The target was co-chaperone DjlA N-terminal domain-containing protein.

Target sequence: MLETSPMSPQDALVAVMVACSASDQNMRTAELVAITRMVNHMPIFGNYDPDRIQRVSRTVFDLFEEEDGLDALFGLIREALPEHLYETAYALACDVVTADGRHSQVELRMLEEVREELKIDRLHAAAIEWGARVRHMVV

Starting nanobody, numbered sequentially along the chain: EVKLVESGGGLVQPGGSLRLSCAASGSTRSFFTMGWYRQTPGKQRDLVADILLSGFARYGDSVKGRFTISRDNTKNTVYLQMNSLKPEDTAVYYCYGLLLRSGDYWGQGTQVTVSS

Modelled complex:
């Protein structure tokens, strides 16, 4: 069910994370767990309603099925998300994709699409990607 | 039924050029990724080039600088301009497309032959 109210900046951050994950139709995927963890731990989300994660996810997946849906999705994201948070969005997406240690080529390709759509500086994108990798190393 | 149909293959002399086209039908959705793979007998399909909906393109190492991929999203069509062709470019070229959450689609292939 689509929300009729405007997308919040936090909704846009969740939307970017969801777009990059390879989550299936079930809400118990590793990426959805990682997104929930981010929402619960990062101050930028404050007291964000966890039920909105599922609603935003449905919106993203519905747009994936639409003719011009990906363009529409990034239009909504750019409208809702202040430009100074674009690199934050990219960082969260990289962390979600990196978190489970297994990621598909589709997820990697979507990270590239996000980088292009949000016009992330190539040097900054490389630094963000490196940071995500080192944060998710295991002993 | 989603179908990818290639055209533009053929026989060409070394140093020559060809332009491949691939049109998609049976889907109103834009492909997230469209591209080209090639296969020689006895070998696996290798990536030649692909291009994202945003226009971000990637190339196999052996074709960088010689081949250019482009797409027309309004026609769900992808193009491959192949310049400075070499005998080692001889292969069957397959159109490839990815619809998010629906999967991979492949064309039937078009022969490109580079021979004196």
């Amino acid at each position: 069910m689509l929300e009729t109210s405007p997308m919040s900046p936090q909704d846009a951050l969740v939307a970017v994370m969801v777009a990059c994950s390879a989550s299936d139709q079930n809400m118990r995927t590793a990426e959805l767990v990682a997104i929930t963890r981010m929402v619960n731990h990062m101050p930028i989300f404050g007291n964000y309603d966890p039920d909105r994660i599922q609603r935003v996810s449905r919106t993203v997946f519905d747009l994936f099925e639409e003719e011009d849906g990906l363009d529409a999705l990034f239009g909504l994201i750019r409208e809702a998300l202040p430009e100074h948070l674009y690199e934050t969005a990219y960082a969260l997406a990289c962390d979600v994709v990196t978190a489970d240690g297994r990621h598909s080529q589709v997820e990697l390709r979507m990270l590239e699409e996000v980088r292009e759509e949000l016009k992330i500086d190539r040097l900054h994108a490389a630094a963000i990607e490196w940071g995500a990798r080192v944060r998710h190393m295991v002993v | 039924e989603v179908k990818l149909v290639e055209s533009g293959g053929g026989l060409v002399q070394p140093g020559g050029s060809l332009r491949l086209s691939c049109a998609a039908s049976g889907s109103t959705r834009s492909f997230f990724t469209m591209g080209w793979y090639r296969q020689t007998p006895g070998k696996q399909r290798d990536l030649v080039a692909d291009i994202l909906l945003s226009g971000f393109a990637r190339y196999g190492d052996s074709v960088k600088g010689r081949f250019t991929i482009s797409r027309d999203n309004t026609k769900n069509t992808v193009y491959l301009q192949m310049n400075s062709l070499k005998p080692e470019d001889t292969a069957v070229y397959y159109c490839y497309g990815l619809l998010l959450r629906s999967g991979d689609y492949w064309g039937q292939g078009t022969q490109v032959t580079v021979s004196s």

All structures and effects on binding described here were predicted by computation, not measured in the laboratory.

## Round 1: Position 53

Proline in place of the nanobody's Leu53 was predicted to impair binding severely. This CDR2 leucine had packed against the target's Leu70, and the variant could not be placed on the target with confidence. Proline shortens the side chain and restricts the backbone, but the contacts did not show whether either effect was responsible.

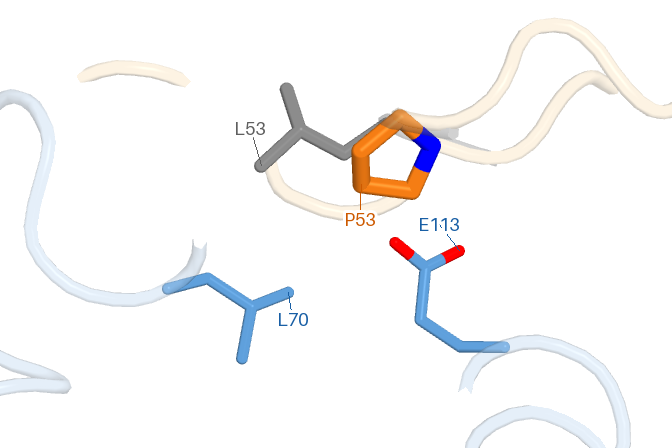
Proline in place of Leu53, overlaid on the earlier pose near target Leu70 and Glu113, with the old side chain gray, the new one orange and target residues blue. Each close-up shows one of several predicted models, with close polar atoms joined by dashes; some don't hold up in repeat predictions, and the text doesn't count them.

## Round 2: Position 53 again

With lysine in place of Leu53, predicted binding was again greatly impaired, and no reliable complex emerged. The change put a charged group where leucine had met the target's Leu70. A hydrocarbon neighbor offers little compensation for stripping water from a charge, which may have been the difficulty.

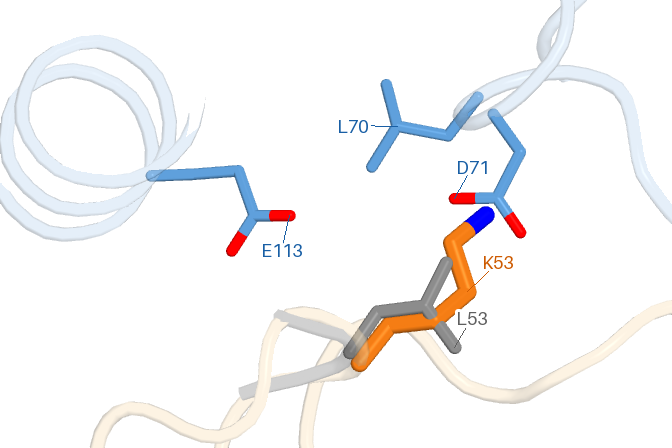
Lysine in place of Leu53, overlaid on the earlier pose near target Leu70, Asp71 and Glu113.

## Round 3: Position 101

Lysine in place of Arg101, in CDR3, was predicted to impair binding. Arginine had lain against the target's Asp24, Phe61 and Phe64, and lysine kept only the phenylalanines. Both side chains are positive, but arginine spreads its charge over a flat group, and lysine's compact charge may have been less comfortable beside aromatic rings.

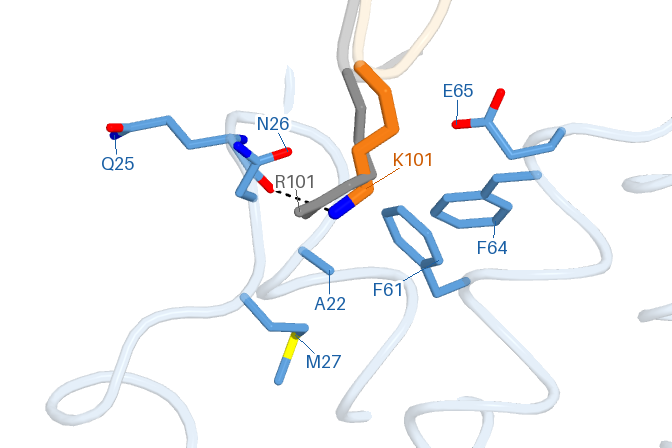
Lysine in place of Arg101, with target Gln25, Phe61, Phe64 and Glu65.

## Round 4: Position 100

Putting lysine in place of Leu100 was predicted to impair binding heavily. This CDR3 leucine had rested on the target's Phe64 and Met110, a thoroughly nonpolar pair. The variant's placement was uncertain, but burying a charge against those residues would be a plausible reason for the loss.

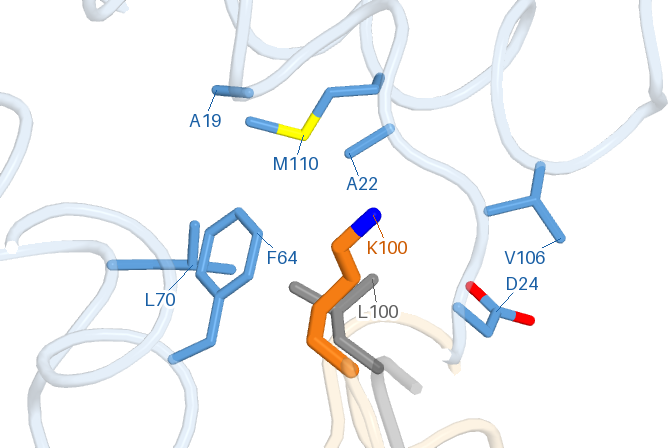
Lysine in place of Leu100, with target Phe64, Leu70, Val106 and Met110.

## Round 5: Positions 30 and 33

Two CDR1 changes, alanine in place of Ser30 and arginine in place of Thr33, were together predicted to impair binding severely. Ser30 had only grazed the target's Asp68, while Thr33 had hydrogen-bonded to its Arg109. Setting one arginine against another looked unfavorable, but with no dependable model of the complex and neither change tested alone, that remained a suspicion.

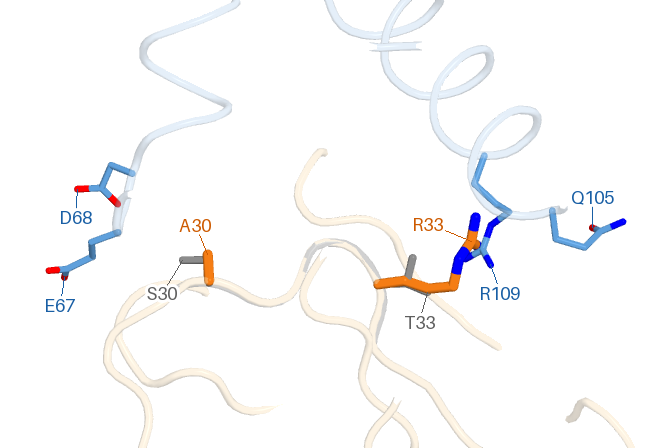
Alanine in place of Ser30 and arginine in place of Thr33, overlaid on the earlier pose near target Asp68 and Arg109.

## Round 6: Positions 32 and 52

Predicted binding was greatly impaired by serine in place of Phe32 combined with phenylalanine in place of Leu52. Phe32, in CDR1, had packed against the target's Leu70, Arg109, Met110 and Glu113, and Leu52, in CDR2, against Arg109, Glu112 and Glu113. The variant found no convincing position. Serine could have left a hollow and the new ring could have crowded the target helix, but the two effects could not be separated.

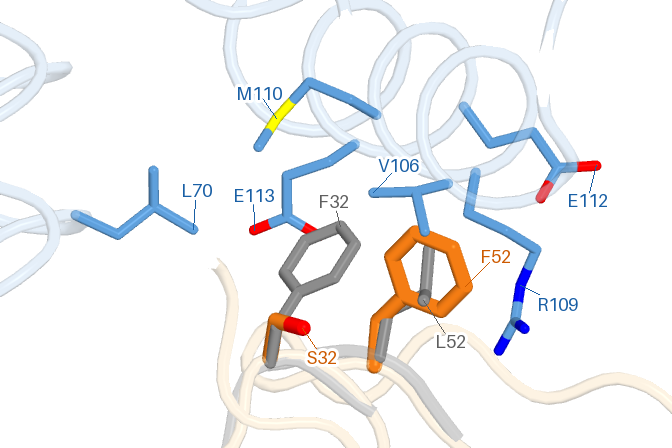
Serine in place of Phe32 and phenylalanine in place of Leu52, overlaid on the earlier pose near target Leu70, Arg109, Met110, Glu112 and Glu113.

## Round 7: Position 32

On its own, lysine in place of Phe32 was predicted to impair binding severely, and the complex became uncertain. The ring had covered the target's Leu70 and Met110 and lain against Arg109 and Glu113. Lysine might in principle pair with the glutamate, but a thin, charged chain was probably a poor replacement for that broad nonpolar face.

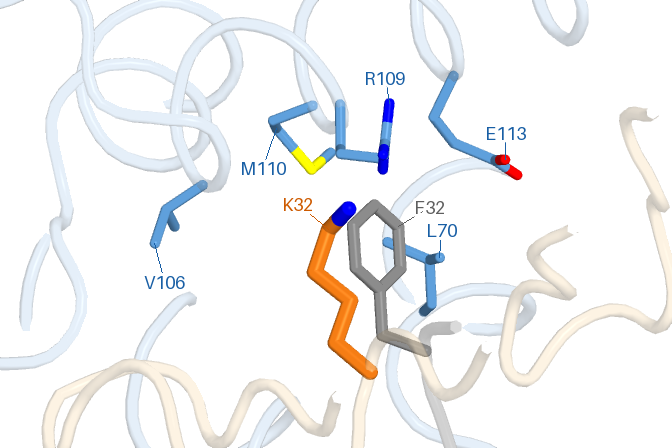
Lysine in place of Phe32, with target Leu70, Arg109, Met110 and Glu113.

## Round 8: Positions 29 and 58

Lysine in place of Arg29, together with asparagine in place of Arg58, was predicted to impair binding greatly. In CDR1, Arg29 had hydrogen-bonded to the backbone of the target's Phe64 and formed a salt bridge with Glu65. In CDR2, Arg58 had paired with the target's Glu112, though it sat close to the like charge of Arg109. Polar contacts on both flanks were thus at risk, and the unreliable model could not say which mattered more.

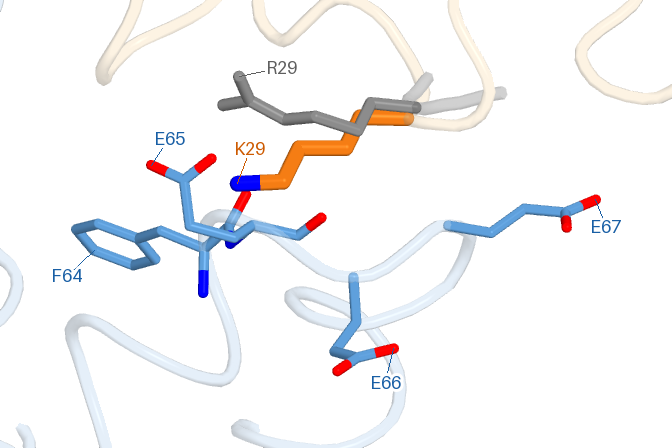
Lysine in place of Arg29, overlaid on the earlier pose near target Phe64, Glu65 and Glu66.

## Round 9: Position 32 again

Glutamine in place of Phe32 was also predicted to impair binding heavily, leaving no trustworthy complex. Since glutamine is neutral, lysine's charge was unlikely to be the whole explanation in round 7. The simpler inference was that the patch around the target's Leu70 and Met110 needed a large hydrophobic side chain.

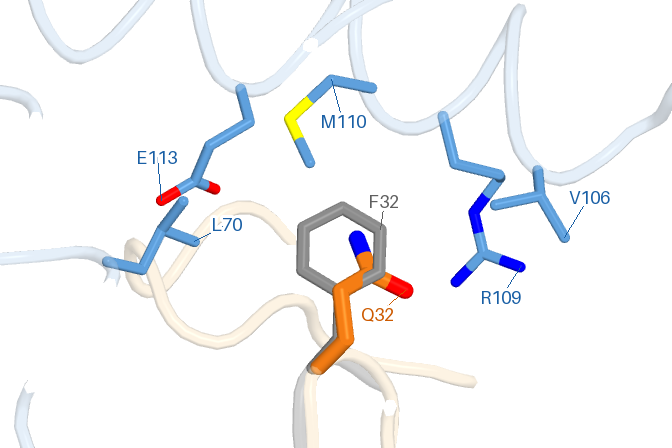
Glutamine in place of Phe32, overlaid on the earlier pose near target Leu70, Arg109, Met110 and Glu113.

## Round 10: Position 101 again

Methionine in place of Arg101 was predicted to improve binding, and this variant became the best design so far. Where arginine had met the target's Asp24, Phe61 and Phe64, methionine packed against Gln25, Phe64 and Glu65. The nanobody's Arg29 also shifted, losing its salt bridge to Glu65 and gaining contact with Glu66. Taken with the lysine result, this suggested that a long, uncharged chain suited the surface around Phe64 better than a positive one.

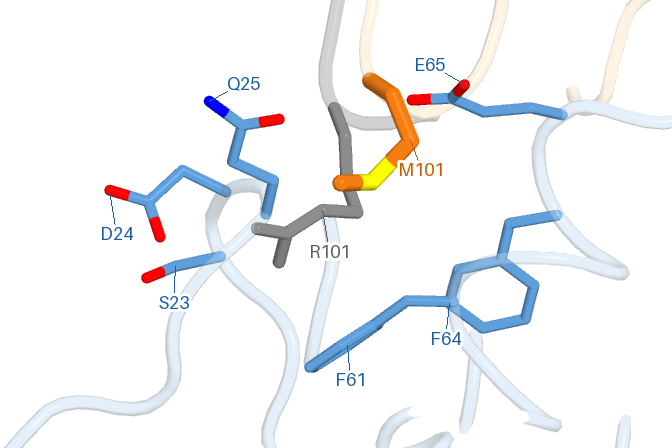
Methionine in place of Arg101, with target Asp24, Gln25, Phe61, Phe64 and Glu65.

## Round 11: Positions 51 and 101

Against the Met101 design, leucine in place of Ile51 with glycine in place of Met101 was predicted to impair binding severely. Either residue at CDR2 position 51 only brushed the target's Arg109. Glycine, however, gave up the packing on Gln25, Phe64 and Glu65 for a faint touch on Asp24, and the nanobody's Arg29 lost Glu66. The missing methionine was the more visible cause, though an effect of Leu51 within the nanobody could not be excluded.

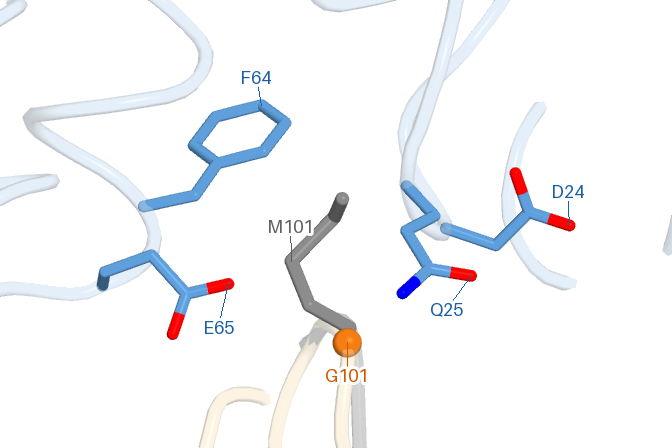
Glycine in place of Met101, with target Asp24, Gln25, Phe64 and Glu65.

## Round 12: Position 98

Tyrosine in place of Leu98 was predicted to impair binding greatly. The CDR3 leucine had made a simple hydrophobic contact with the target's Val106. The variant could not be positioned reliably, perhaps because a longer, rigid ring tipped with a hydroxyl did not fit the same space.

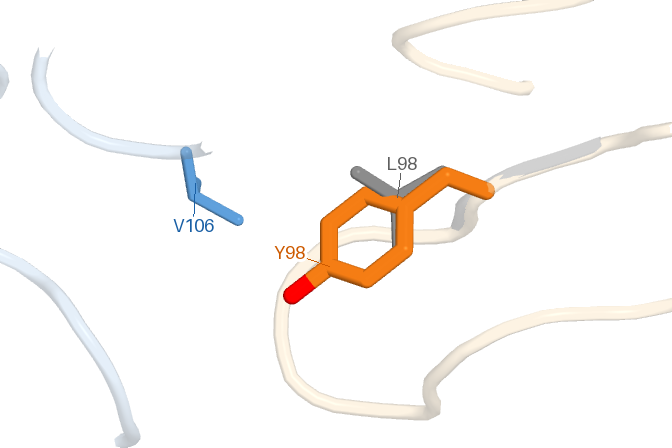
Tyrosine in place of Leu98, overlaid on the earlier pose near target Val106.

## Round 13: Position 54

With aspartate in place of Ser54, the prediction was for severely impaired binding. This CDR2 serine had hydrogen-bonded to the target's Glu113 through both backbone and side chain. No credible complex was found, but the chemistry offered a likely reason: aspartate cannot normally donate the hydroxyl's hydrogen bond, and it brings negative charge to a helix bearing Glu112, Glu113, Glu116 and Glu117.

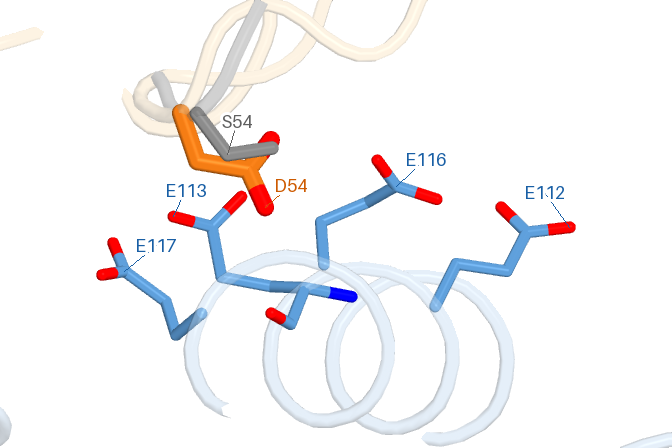
Aspartate in place of Ser54, overlaid on the earlier pose near target Glu112, Glu113, Glu116 and Glu117.

## Round 14: Positions 32 and 54

Leucine in place of Phe32 and arginine in place of Ser54 were jointly predicted to impair binding heavily. Leucine kept the target's Arg109, Met110 and Glu113 but no longer reached Leu70. Arginine kept the backbone hydrogen bond to Glu113, packed on Glu116 and formed a salt bridge with Glu117, but it lost serine's side-chain bond and approached the target's positive Arg78 and Lys119.

Elsewhere, the nanobody's Arg29, Phe56 and Met101 lost contact with Glu66, Glu112 and Glu65, respectively. Whichever change was responsible, the new salt bridge did not make up for the losses.

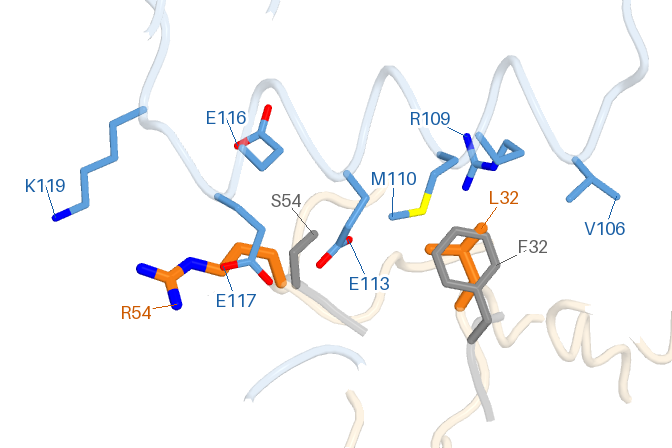
Leucine in place of Phe32 and arginine in place of Ser54, with target Arg109, Met110, Glu113, Glu117 and Lys119.

## Round 15: Positions 30 and 53

Asparagine in place of Ser30, paired with proline in place of Leu53, was predicted to improve binding, and both joined Met101 in the best design so far. Serine had scarcely reached the target's Glu67, whereas asparagine hydrogen-bonded to that residue's backbone and to Asp68, in the same loop. Proline packed on the target's Glu113, where leucine had packed on Leu70.

The same proline had fared very badly in round 1, without Asn30 or Met101. Its effect may therefore have depended on the surrounding sequence, and neither new change could be credited alone.

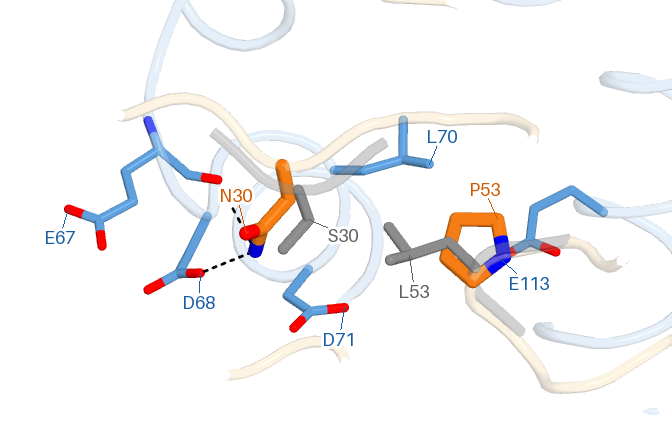
Asparagine in place of Ser30 and proline in place of Leu53, with target Glu67, Asp68, Leu70 and Glu113.

## Round 16: Positions 100 and 101

In this new background, proline in place of Leu100 and isoleucine in place of Met101 were predicted to impair binding greatly. Proline kept the target's Phe64 but lost Met110. Methionine had been packing on Phe64 and Glu65, with a main-chain hydrogen bond to Asp24; isoleucine bonded through its backbone to Gln25 and packed on Gln25, Phe61 and Phe64. Uncovering Met110 or stiffening CDR3 could have been costly, but the changes were not tested apart.

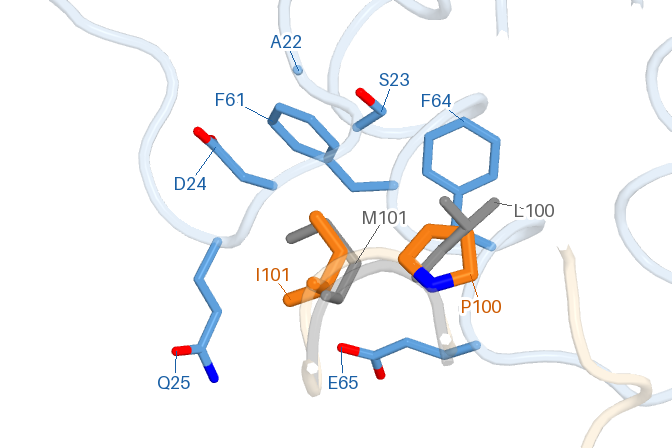
Proline in place of Leu100 and isoleucine in place of Met101, with target Asp24, Gln25, Phe61, Phe64 and Glu65.

## Round 17: Position 56

Tyrosine in place of Phe56 was predicted to improve binding, and it was carried into the best design so far. The CDR2 ring still lay against the target's Glu112 and Glu116, and now also hydrogen-bonded to Arg115. The gain probably came from adding a hydroxyl within reach of a polar partner while preserving the existing packing.

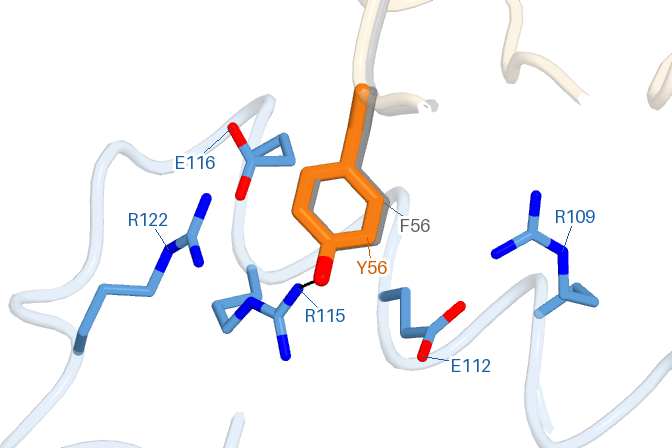
Tyrosine in place of Phe56, with target Glu112, Arg115 and Glu116.

## Round 18: Positions 30 and 33

Arginine in place of Asn30 with aspartate in place of Thr33 was predicted to leave binding essentially unchanged, so neither was kept. In the Tyr56 design, Asn30 only skimmed the target's Asp68, and Thr33 packed on Arg109. Arg30 made a main-chain hydrogen bond with Glu67 and salt bridges with Asp68 and Asp71, while Asp33 paired with Arg109. The cost of taking these charges out of water may have offset their attraction, though the contacts alone did not explain the tie.

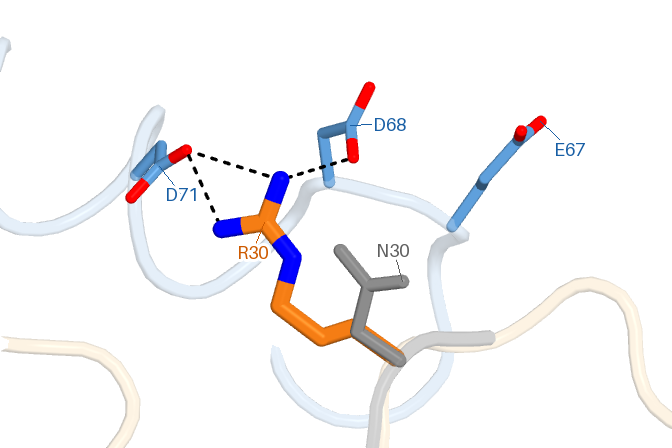
Arginine in place of Asn30, with target Glu67, Asp68 and Asp71.

## The final design

The best design overall came from round 17. It carried asparagine in place of Ser30, proline in place of Leu53, tyrosine in place of Phe56 and methionine in place of Arg101. Its interface was modelled with confidence, and it was predicted to improve binding greatly over the starting nanobody.

Final sequence: EVKLVESGGGLVQPGGSLRLSCAASGSTRNFFTMGWYRQTPGKQRDLVADILPSGYARYGDSVKGRFTISRDNTKNTVYLQMNSLKPEDTAVYYCYGLLLMSGDYWGQGTQVTVSS

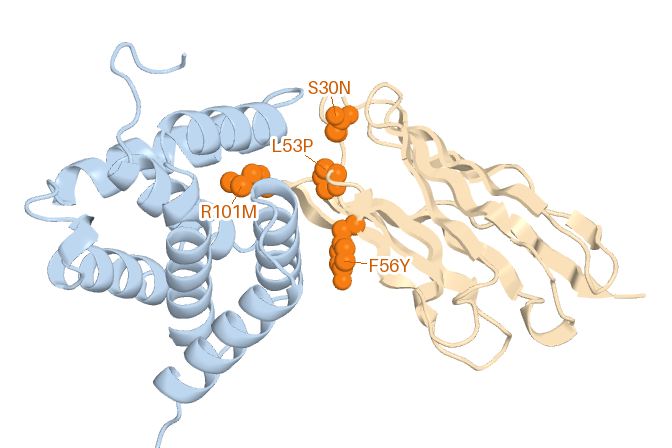
The whole final complex, with the target pale blue, the nanobody pale orange and the side chains that differ from the start as orange spheres.

## What the target wants from a binder

The predictions favored a hydrophobic center. The nanobody's Phe32 covered the target's Leu70 and Met110, Leu100 lay on Phe64 and Met110, and Leu98 met Val106. Beside them, position 101 did best as a long, uncharged methionine against Gln25, Phe61, Phe64 and Glu65.

Along the target helix from Arg109 to Glu116, the favored design combined close packing with well-placed polar groups. The nanobody's Asp50 paired with Arg109, Leu52 lay against the helix, Ser54 hydrogen-bonded to Glu113, and Tyr56 reached Arg115. On the other flank, Arg29 held the backbone of Phe64. Asn30 and Pro53 were favored as a pair, alongside Met101.

The predictions argued against polar or charged replacements for Phe32, lysine at 53, 100 or 101, a bulky ring at 98 and negative charge at 54. Extra salt bridges brought no net gain in the paired changes that added them, whereas suitable packing and a hydrogen bond that left it intact did.